# A nanobody against Protein C10 from Lygus hesperus

The surface our nanobody covers on Protein C10, from Lygus hesperus, is mostly helical. It brings together a stretch near the start of the chain and another near the end, with acidic side chains lying among polar and hydrophobic ones. Every structure and effect on binding here is a computed estimate, untested by experiment.

Here is the target: MMSDPSIFTPETARAALNAILEALEQEDNAVKINEAKVGAGNDMLKVMQYVFPLIVQVEMDVIKKFGFTDTREGIIQFTQLIVSLEKEDDIVADLHSQVRGYYLPPVTISNDMGL

And here is the starting nanobody: DVQLVESGGGVVQPGGSLRLSCVASGYTSGVRSMGWYRQAPGKEREKVAHIYHAGQTEYADSAKGRFTISRDESKNTVYLQMNSLRPEDTAAYYCRAINSKEGKGYWGQGTLVTVSS

The two are predicted to dock like this:
């Protein structure tokens, strides 16, 4: 099963993306990522320099459990499969959007709650 | 299981405003994404707006600049503020929540919005 990425189904994609989200939320990772995000603010160069590597490492650690190599090429292959699957599965699309959101600075939309 | 209850729909004149609410209840610990879809008669359900756990938002092109999604985490509630409403916004509006732990999506029952003079 895990040795054949050609069996990468929407259900497997949902599980893999959730595993990435859970790993990002583990205390050690969450503290490091939050500190890097606070330090970078809205400066995209700092986000790319200090935040991206932390998130990429988490993704690499998780996707190897799903049969991808723990390398840049493995991340690219994984991402290409996810992008193709999100066209047919809105839950995969939503979960992938959540992972991508970790790469962006926090955007707080404090709407006027009408009062 | 997650249950979603929408409210705030109604009849409004063109140019008017409405605020929709969606309250999530039940097993919500894995819910990291909530948003709004709509379905006009005879059309497919379409995404309107979503808000994610990290605070990022996404809007359909038809909603940008007129609609704003927001969240009150203390009440497990998301809101859709709809301004400058047009007759083509007439639809049933559905709340959507994604529970990432389950890999499942949930729908509310919907709330009707009618924009007419």
């Amino acid at each position: 099963m895990m040795s054949d990425p050609s069996i990468f189904t929407p259900e497997t994609a949902r599980a893999a993306l959730n595993a990435i989200l859970e790993a990002l939320e583990q205390e050690d990772n969450a503290v490091k990522i939050n500190e890097a995000k606070v330090g970078a603010g809205n400066d995209m160069l700092k986000v790319m320099q200090y935040v991206f590597p932390l998130i990429v490492q988490v993704e690499m650690d998780v996707i190897k459990k799903f049969g991808f190599t723990d390398t840049r090429e493995g991340i690219i292959q994984f991402t290409q499969l996810i992008v193709s699957l999100e066209k047919e599965d809105d839950i995969v699309a939503d979960l992938h959007s959540q992972v991508r959101g970790y790469y962006l600075p926090p955007v707080t939309i404090s709407n006027d709650m009408g009062l | 299981d997650v249950q979603l209850v929408e409210s705030g729909g109604g009849v409004v004149q063109p140019g008017g405003s409405l605020r929709l609410s969606c309250v999530a209840s039940g097993y919500t610990s894995g819910v990291r994404s909530m948003g709004w879809y709509r379905q006009a008669p005879g059309k497919e359900r379409e995404k309107v707006a979503h808000i994610y756990h990290a605070g990022q938002t996404e809007y359909a092109d038809s909603a940008k600049g007129r609609f704003t999604i927001s969240r009150d985490e203390s009440k497990n509630t998301v809101y859709l503020q709809m301004n400058s409403l047009r007759p083509e916004d007439t639809a049933a509006y559905y709340c959507r929540a994604i529970n990432s732990k389950e890999g499942k999506g949930y729908w509310g029952q919907g709330t009707l919005v009618t924009v007419s003079s």

We number each chain sequentially, without an antibody numbering scheme. At the outset, the binder's CDR1 forms a salt bridge from R32 to target E25 and a hydrogen bond from S33 to target D94. In CDR2, Y52 rests against target S97 and Q98, and Q56 against target G101. In CDR3, R96 pairs with target D90, I98 lies on target I91 and D94, and S100 and the backbone of G103 hydrogen-bond to target N18 and R14, respectively.

In each round, a script makes substitutions in the best design so far, which we call the parent.

## Round 1: S33N

Relative to the parent, S33N makes the predicted interaction with the target weaker. The binder's serine, in CDR1, hydrogen-bonds to target D94. Asparagine can donate hydrogen bonds too, but it is bulkier, and this variant cannot be placed reliably on the target. The site may need a short donor. We keep serine.

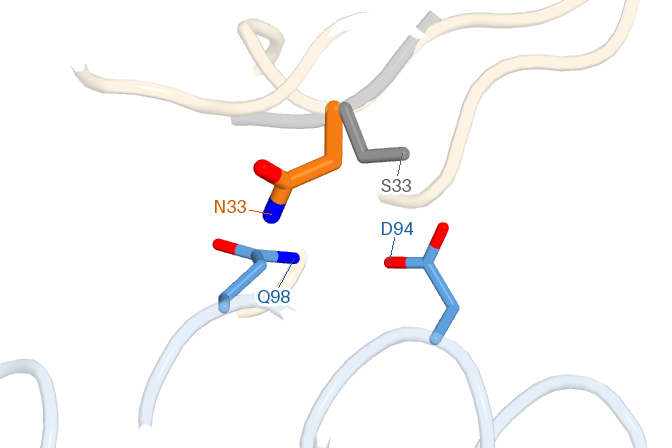
S33N near target D94 and Q98, with the variant overlaid on the parent's pose, the old side chain in gray, the new one in orange and target residues in blue. Throughout, dashed lines are the polar contacts of just the one model drawn; the text follows the consensus of the predictions, so the two can differ.

## Round 2: G55S

Next comes G55S, and modelled binding worsens. This CDR2 glycine only grazes target V107, yet with serine the binding arrangement becomes uncertain. So slight a contact does not explain the loss, though the loop may depend on glycine's backbone freedom. Glycine stays.

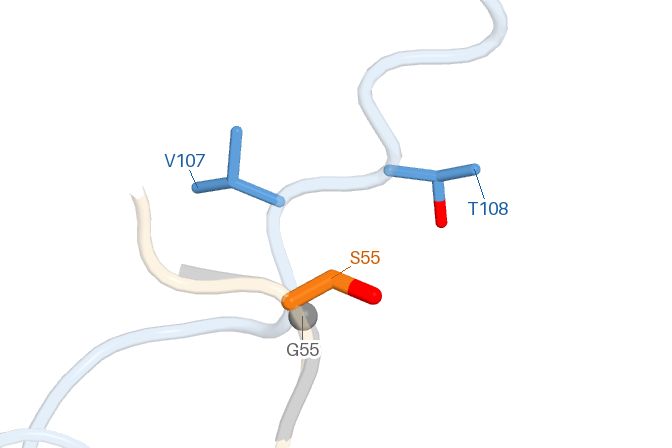
G55S overlaid on the parent's pose, beside target V107 and T108.

## Round 3: H50Y

H50Y, assessed against the target, gives a predicted gain in affinity. The CDR2 histidine hardly reaches target D94, whereas tyrosine lies against it and forms a hydrogen bond. The longer side chain plausibly brings a donor within range of the carboxylate. Binder S33 also picks up a hydrogen bond to target Q98. This variant becomes the parent.

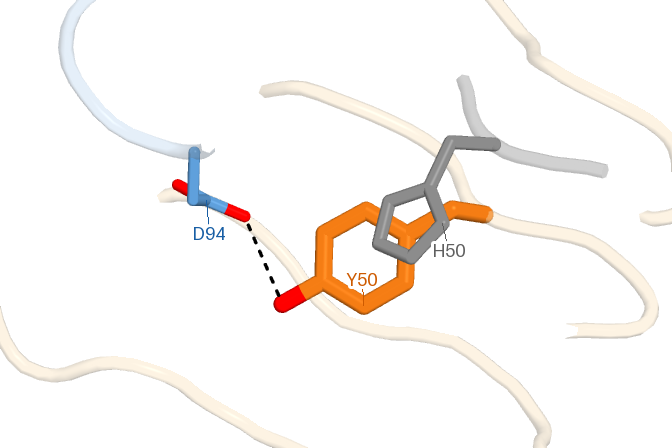
H50Y with target D94.

## Round 4: Y50W

For the Y50W variant, computed affinity holds about steady. Tryptophan, which has a donor in its ring, keeps the hydrogen bond to target D94. It gives up the packing on that residue, and binder S33 loses its bond to target Q98. In this pose, then, either long aromatic donor seems to serve. With nothing gained, we retain tyrosine.

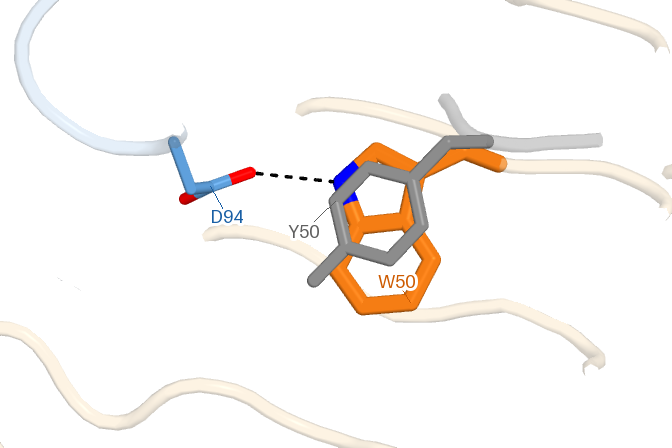
Y50W with target D94.

## Round 5: I98P

I98P makes the predicted interaction much weaker than the parent's. The binder's isoleucine, in CDR3, sits against target I91 and D94, and with proline no dependable pose emerges. Proline reaches less far, removes a backbone donor and restricts the chain, any of which could unsettle the loop. The parent stands.

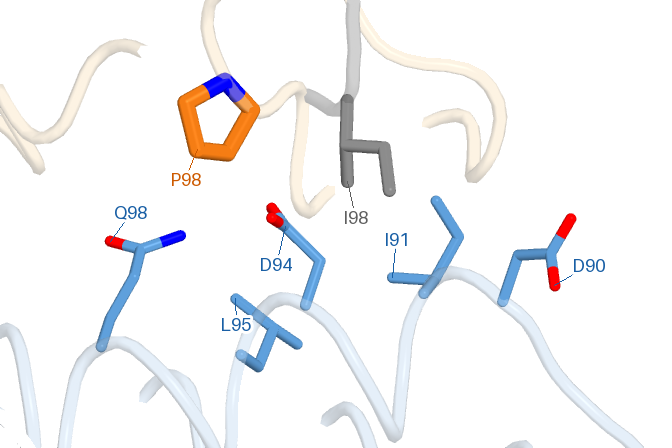
I98P among target D90, I91, D94, L95 and Q98.

## Round 6: I98L

With I98L, modelled binding worsens sharply. Leucine has isoleucine's size and hydrophobicity, but it branches one carbon farther out. Where isoleucine fits against target I91 and D94, the leucine variant has no well-defined placement. In this parent, at least, shape appears to matter, and we keep isoleucine.

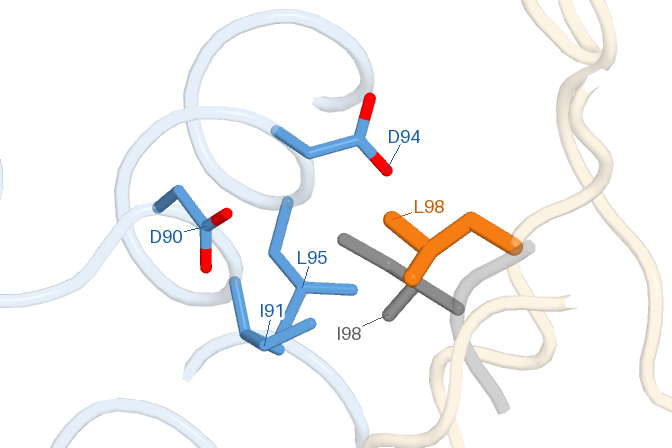
I98L among target D90, I91, D94 and L95.

## Round 7: Y52H

Y52H brings a predicted loss in affinity. The CDR2 tyrosine lays its ring against target S97 and Q98, while the histidine variant leaves us unsure how the nanobody sits. A smaller, more polar ring probably covers this part of the helix less well. Tyrosine remains.

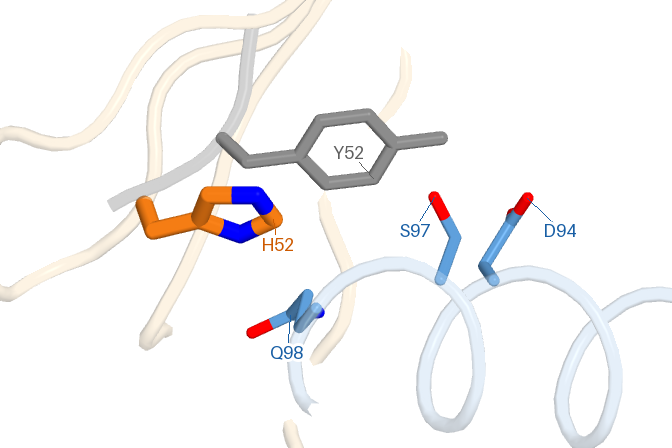
Y52H beside target D94, S97 and Q98.

## Round 8: S33N

For S33N, now made in the parent carrying Y50, computed affinity declines steeply. Here the binder's serine hydrogen-bonds to both D94 and Q98 of the target, and asparagine again yields no trustworthy complex. A small hydroxyl seems to suit the space between those partners better than an amide does. We stay with serine.

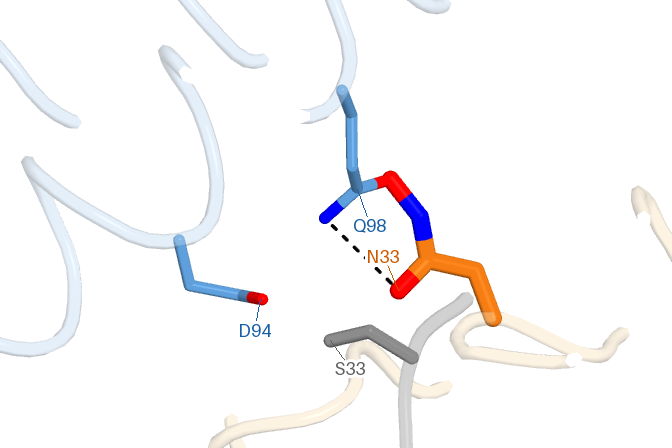
S33N beside target D94 and Q98.

## Round 9: R32K/Y52N

Relative to the parent, R32K/Y52N weakens the predicted interaction. Binder R32, in CDR1, hydrogen-bonds to target N18, leans on L21 and forms a salt bridge with E25. Lysine keeps the charge but finds no lasting partner. In CDR2, asparagine merely brushes target D94 and S97, in place of tyrosine's packing on S97 and Q98.

The nanobody also shifts. Its Y37 gains a hydrogen bond to target D90, its H53 meets target Q98, and its I98 trades target I91 for D90. Meanwhile, binder S33 and S100 lose their bonds to target Q98 and N18, respectively. We cannot divide the blame between the substitutions, and neither is kept.

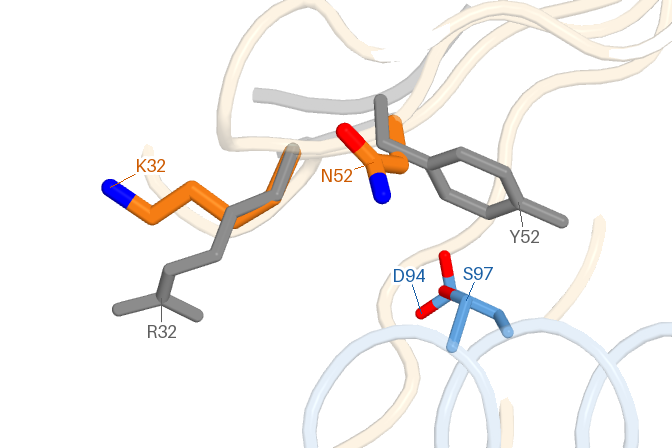
R32K/Y52N with target D94 and S97, the old binder overlaid on the new pose.

## Round 10: Q56F/I98L

Now we have Q56F/I98L, and modelled binding improves. In CDR2, glutamine rests only on target G101, whereas phenylalanine spreads across target S97, R100, G101 and L104. Glycine leaves the helix surface open, and a flat ring can plausibly lie there among the neighboring side chains. In CDR3, leucine keeps the contacts with target I91 and D94 and adds D90.

The pose moves as well. Binder Y37, in the framework, hydrogen-bonds to target D90, binder H53 settles against target Q98, and binder S100 bonds to target D94. Binder R32 gives up its bond to target N18, its packing on L21 and its salt bridge with E25.

Remember that I98L alone was predicted to be much worse. Its effect may depend on the new pose, but we have no Q56F-only variant to separate the contributions. The pair goes forward together.

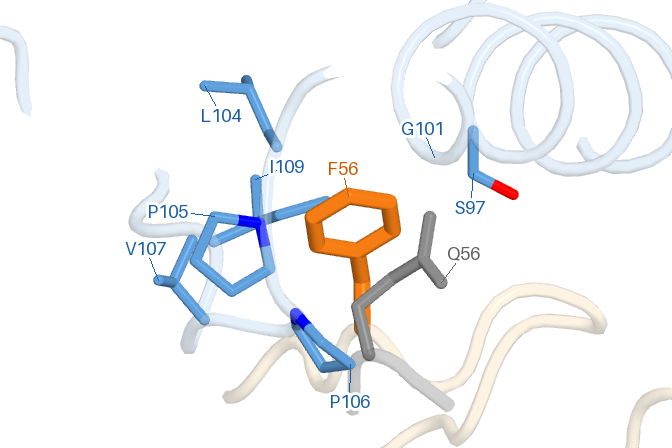
Q56F with target S97, G101, L104 and nearby residues.

## Round 11: K101R

K101R gives a predicted gain in affinity. The CDR3 lysine only skims target N18 and L95. Arginine hydrogen-bonds to N18, lies against L21 and L95, and forms a salt bridge with E25. Binder S100 also gains a bond to target Q98.

Notice that N18, L21 and E25 are the target residues that binder R32 used to engage. Since lysine is positive too, the advantage probably comes from arginine's reach and its broad head of hydrogen-bond donors. This is our new parent.

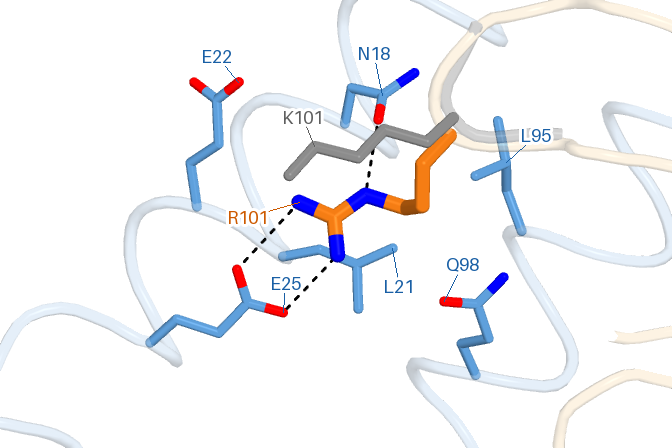
K101R among target N18, L21, E22, E25, L95 and Q98.

## Round 12: Y50H/H53E/K104R

For the Y50H/H53E/K104R variant, computed affinity improves. Binder Y50 has by now lost steady contact with the target, and the restored histidine makes none either. Also in CDR2, H53 has a backbone hydrogen bond to target D94 and rests on Q98, while glutamate holds neither. At binder position 104, in CDR3, lysine and arginine both just graze target I91.

These contacts do not account for the gain, and no single substitution can claim it. All three are carried forward.

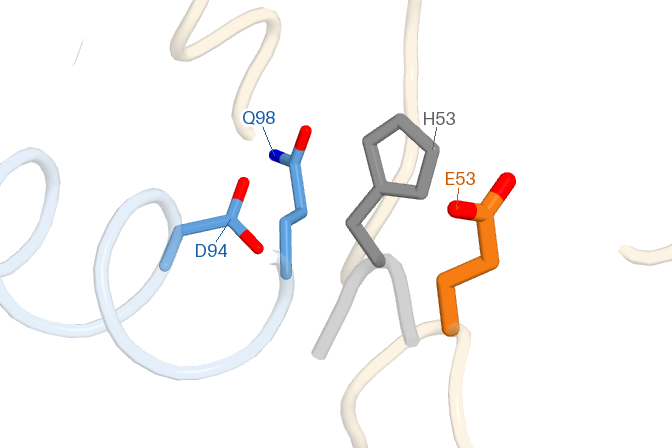
H53E near target D94 and Q98.

## Round 13: Y52N/F56L/L98D

Against the parent, Y52N/F56L/L98D makes the predicted interaction far weaker. Binder Y52 covers target A93, D94 and S97, and binder F56 covers the patch from S97 to L104. Both rings give way to smaller side chains, while aspartate replaces a leucine lying against the target's acidic D90 and D94. No reliable pose results. Lost packing and charge repulsion are both plausible causes, and we keep the parent.

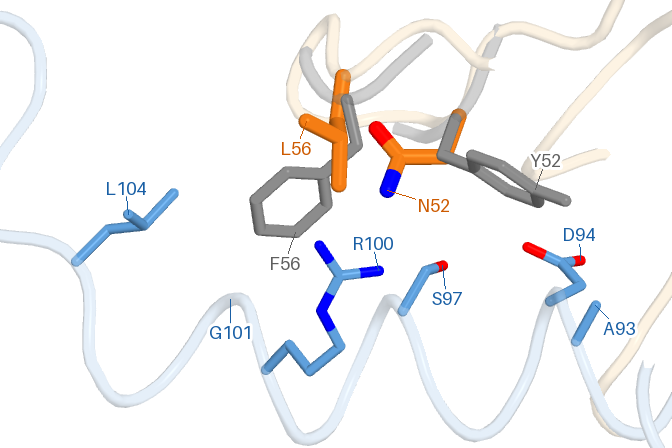
F56L and Y52N overlaid on the parent's pose, with target A93, D94, S97, R100, G101 and L104.

## Round 14: L98I

With L98I, modelled binding worsens. The binder's leucine lies against target D90 and D94. Isoleucine keeps both and adds I91, and binder S33 gains a backbone hydrogen bond to target D94, so the contacts do not explain the decline. Set beside round 6, this suggests that the preferred isomer depends on the rest of the interface. Leucine stays.

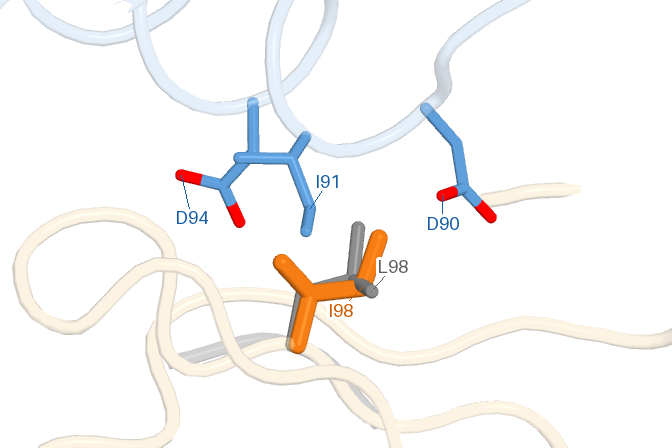
L98I with target D90, I91 and D94.

## Round 15: S33R/L98K/G103K

S33R/L98K/G103K brings a large predicted loss in affinity. Long, positive side chains replace the serine bonded to target D94, the leucine against D90 and D94, and a CDR3 glycine that lightly touches target R14 and I91. Positive charge might seem a natural match for those aspartates, yet the complex can no longer be modelled with confidence. Crowding is a possible cause, though we cannot single out a position. None of these is kept.

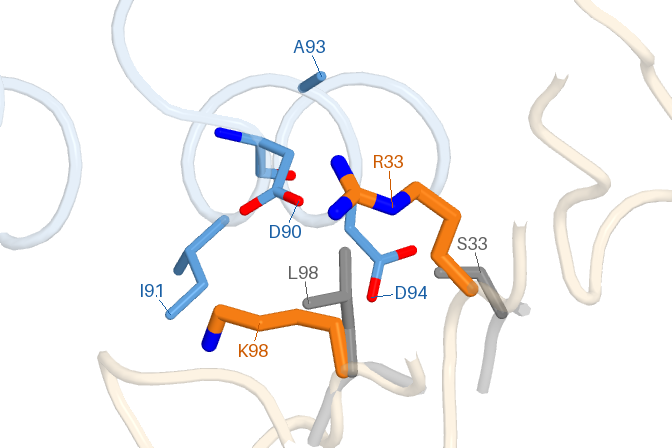
L98K and S33R overlaid on the parent's pose, with target D90, I91, A93 and D94.

## Round 16: R101T

For the R101T variant, computed affinity falls sharply. The binder's arginine engages target N18, L21 and E25, while the short, neutral threonine makes no persistent contact. Binder F56 also slips off target G101. Together with round 11, this suggests that the position needs arginine's combination of length, charge and donors. We retain it.

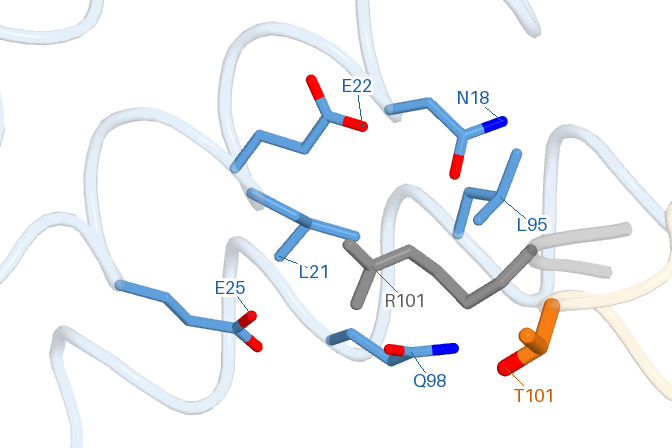
R101T among target N18, L21, E22, E25, L95 and Q98.

## Round 17: F56W/R96N/L98V

Relative to the parent, F56W/R96N/L98V makes the predicted interaction much weaker. Tryptophan puts a larger ring on the patch around target G101, asparagine removes the charge that binder R96 pairs with target D90, and valine shortens the side chain against target D90 and D94. The variant has no convincing pose, and any of the three could be responsible. The parent is unchanged.

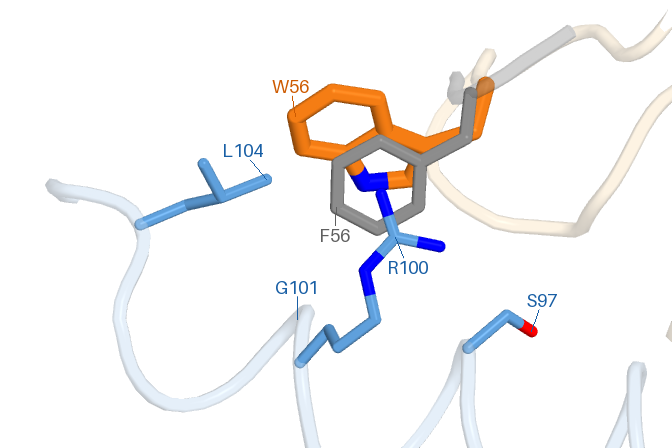
F56W overlaid on the parent's pose, with target S97, R100, G101 and L104.

## What this target wants

The best design overall comes from round 12 and differs from the start by H53E/Q56F/I98L/K101R/K104R. It is predicted to bind far better, through a confidently modelled interface.

Here is its sequence: DVQLVESGGGVVQPGGSLRLSCVASGYTSGVRSMGWYRQAPGKEREKVAHIYEAGFTEYADSAKGRFTISRDESKNTVYLQMNSLRPEDTAAYYCRALNSREGRGYWGQGTLVTVSS

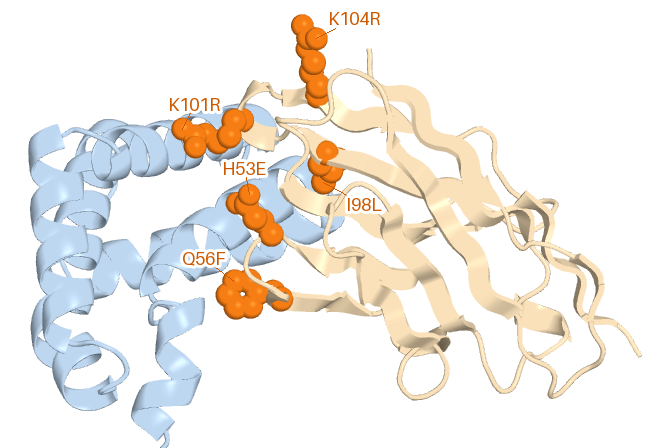
The whole final complex, with the target in pale blue, the binder in pale orange and the side chains that differ from the start as orange spheres.

The predictions favor a binder that surrounds the target's D90 and D94 with hydrogen bonds and close packing. Binder S33 and S100 offer small hydroxyls to target D94, with S100 also bonding to target Q98, while binder Y37 and R96 meet target D90 with a hydroxyl and a positive charge. Binder position 98 favors a branched hydrophobic side chain, leucine in the final setting and isoleucine in the earlier one.

Farther along that helix, the predictions favor aromatic cover: binder Y52 over target A93, D94 and S97, and binder F56 over target S97, R100, G101 and L104. Across the site, they favor arginine at binder position 101 to reach target N18, L21 and E25. Binder positions 50, 53 and 104 make little or no contact in the end, so they give us no clear rule.

On the same computed evidence, avoid enlarging binder S33, replacing G55 with serine, shrinking Y52, putting proline at 98 or shortening R101. Charged residues at binder position 98 also appear only in poorly faring variants, though always alongside other changes. And whenever the pose moves, test earlier preferences again.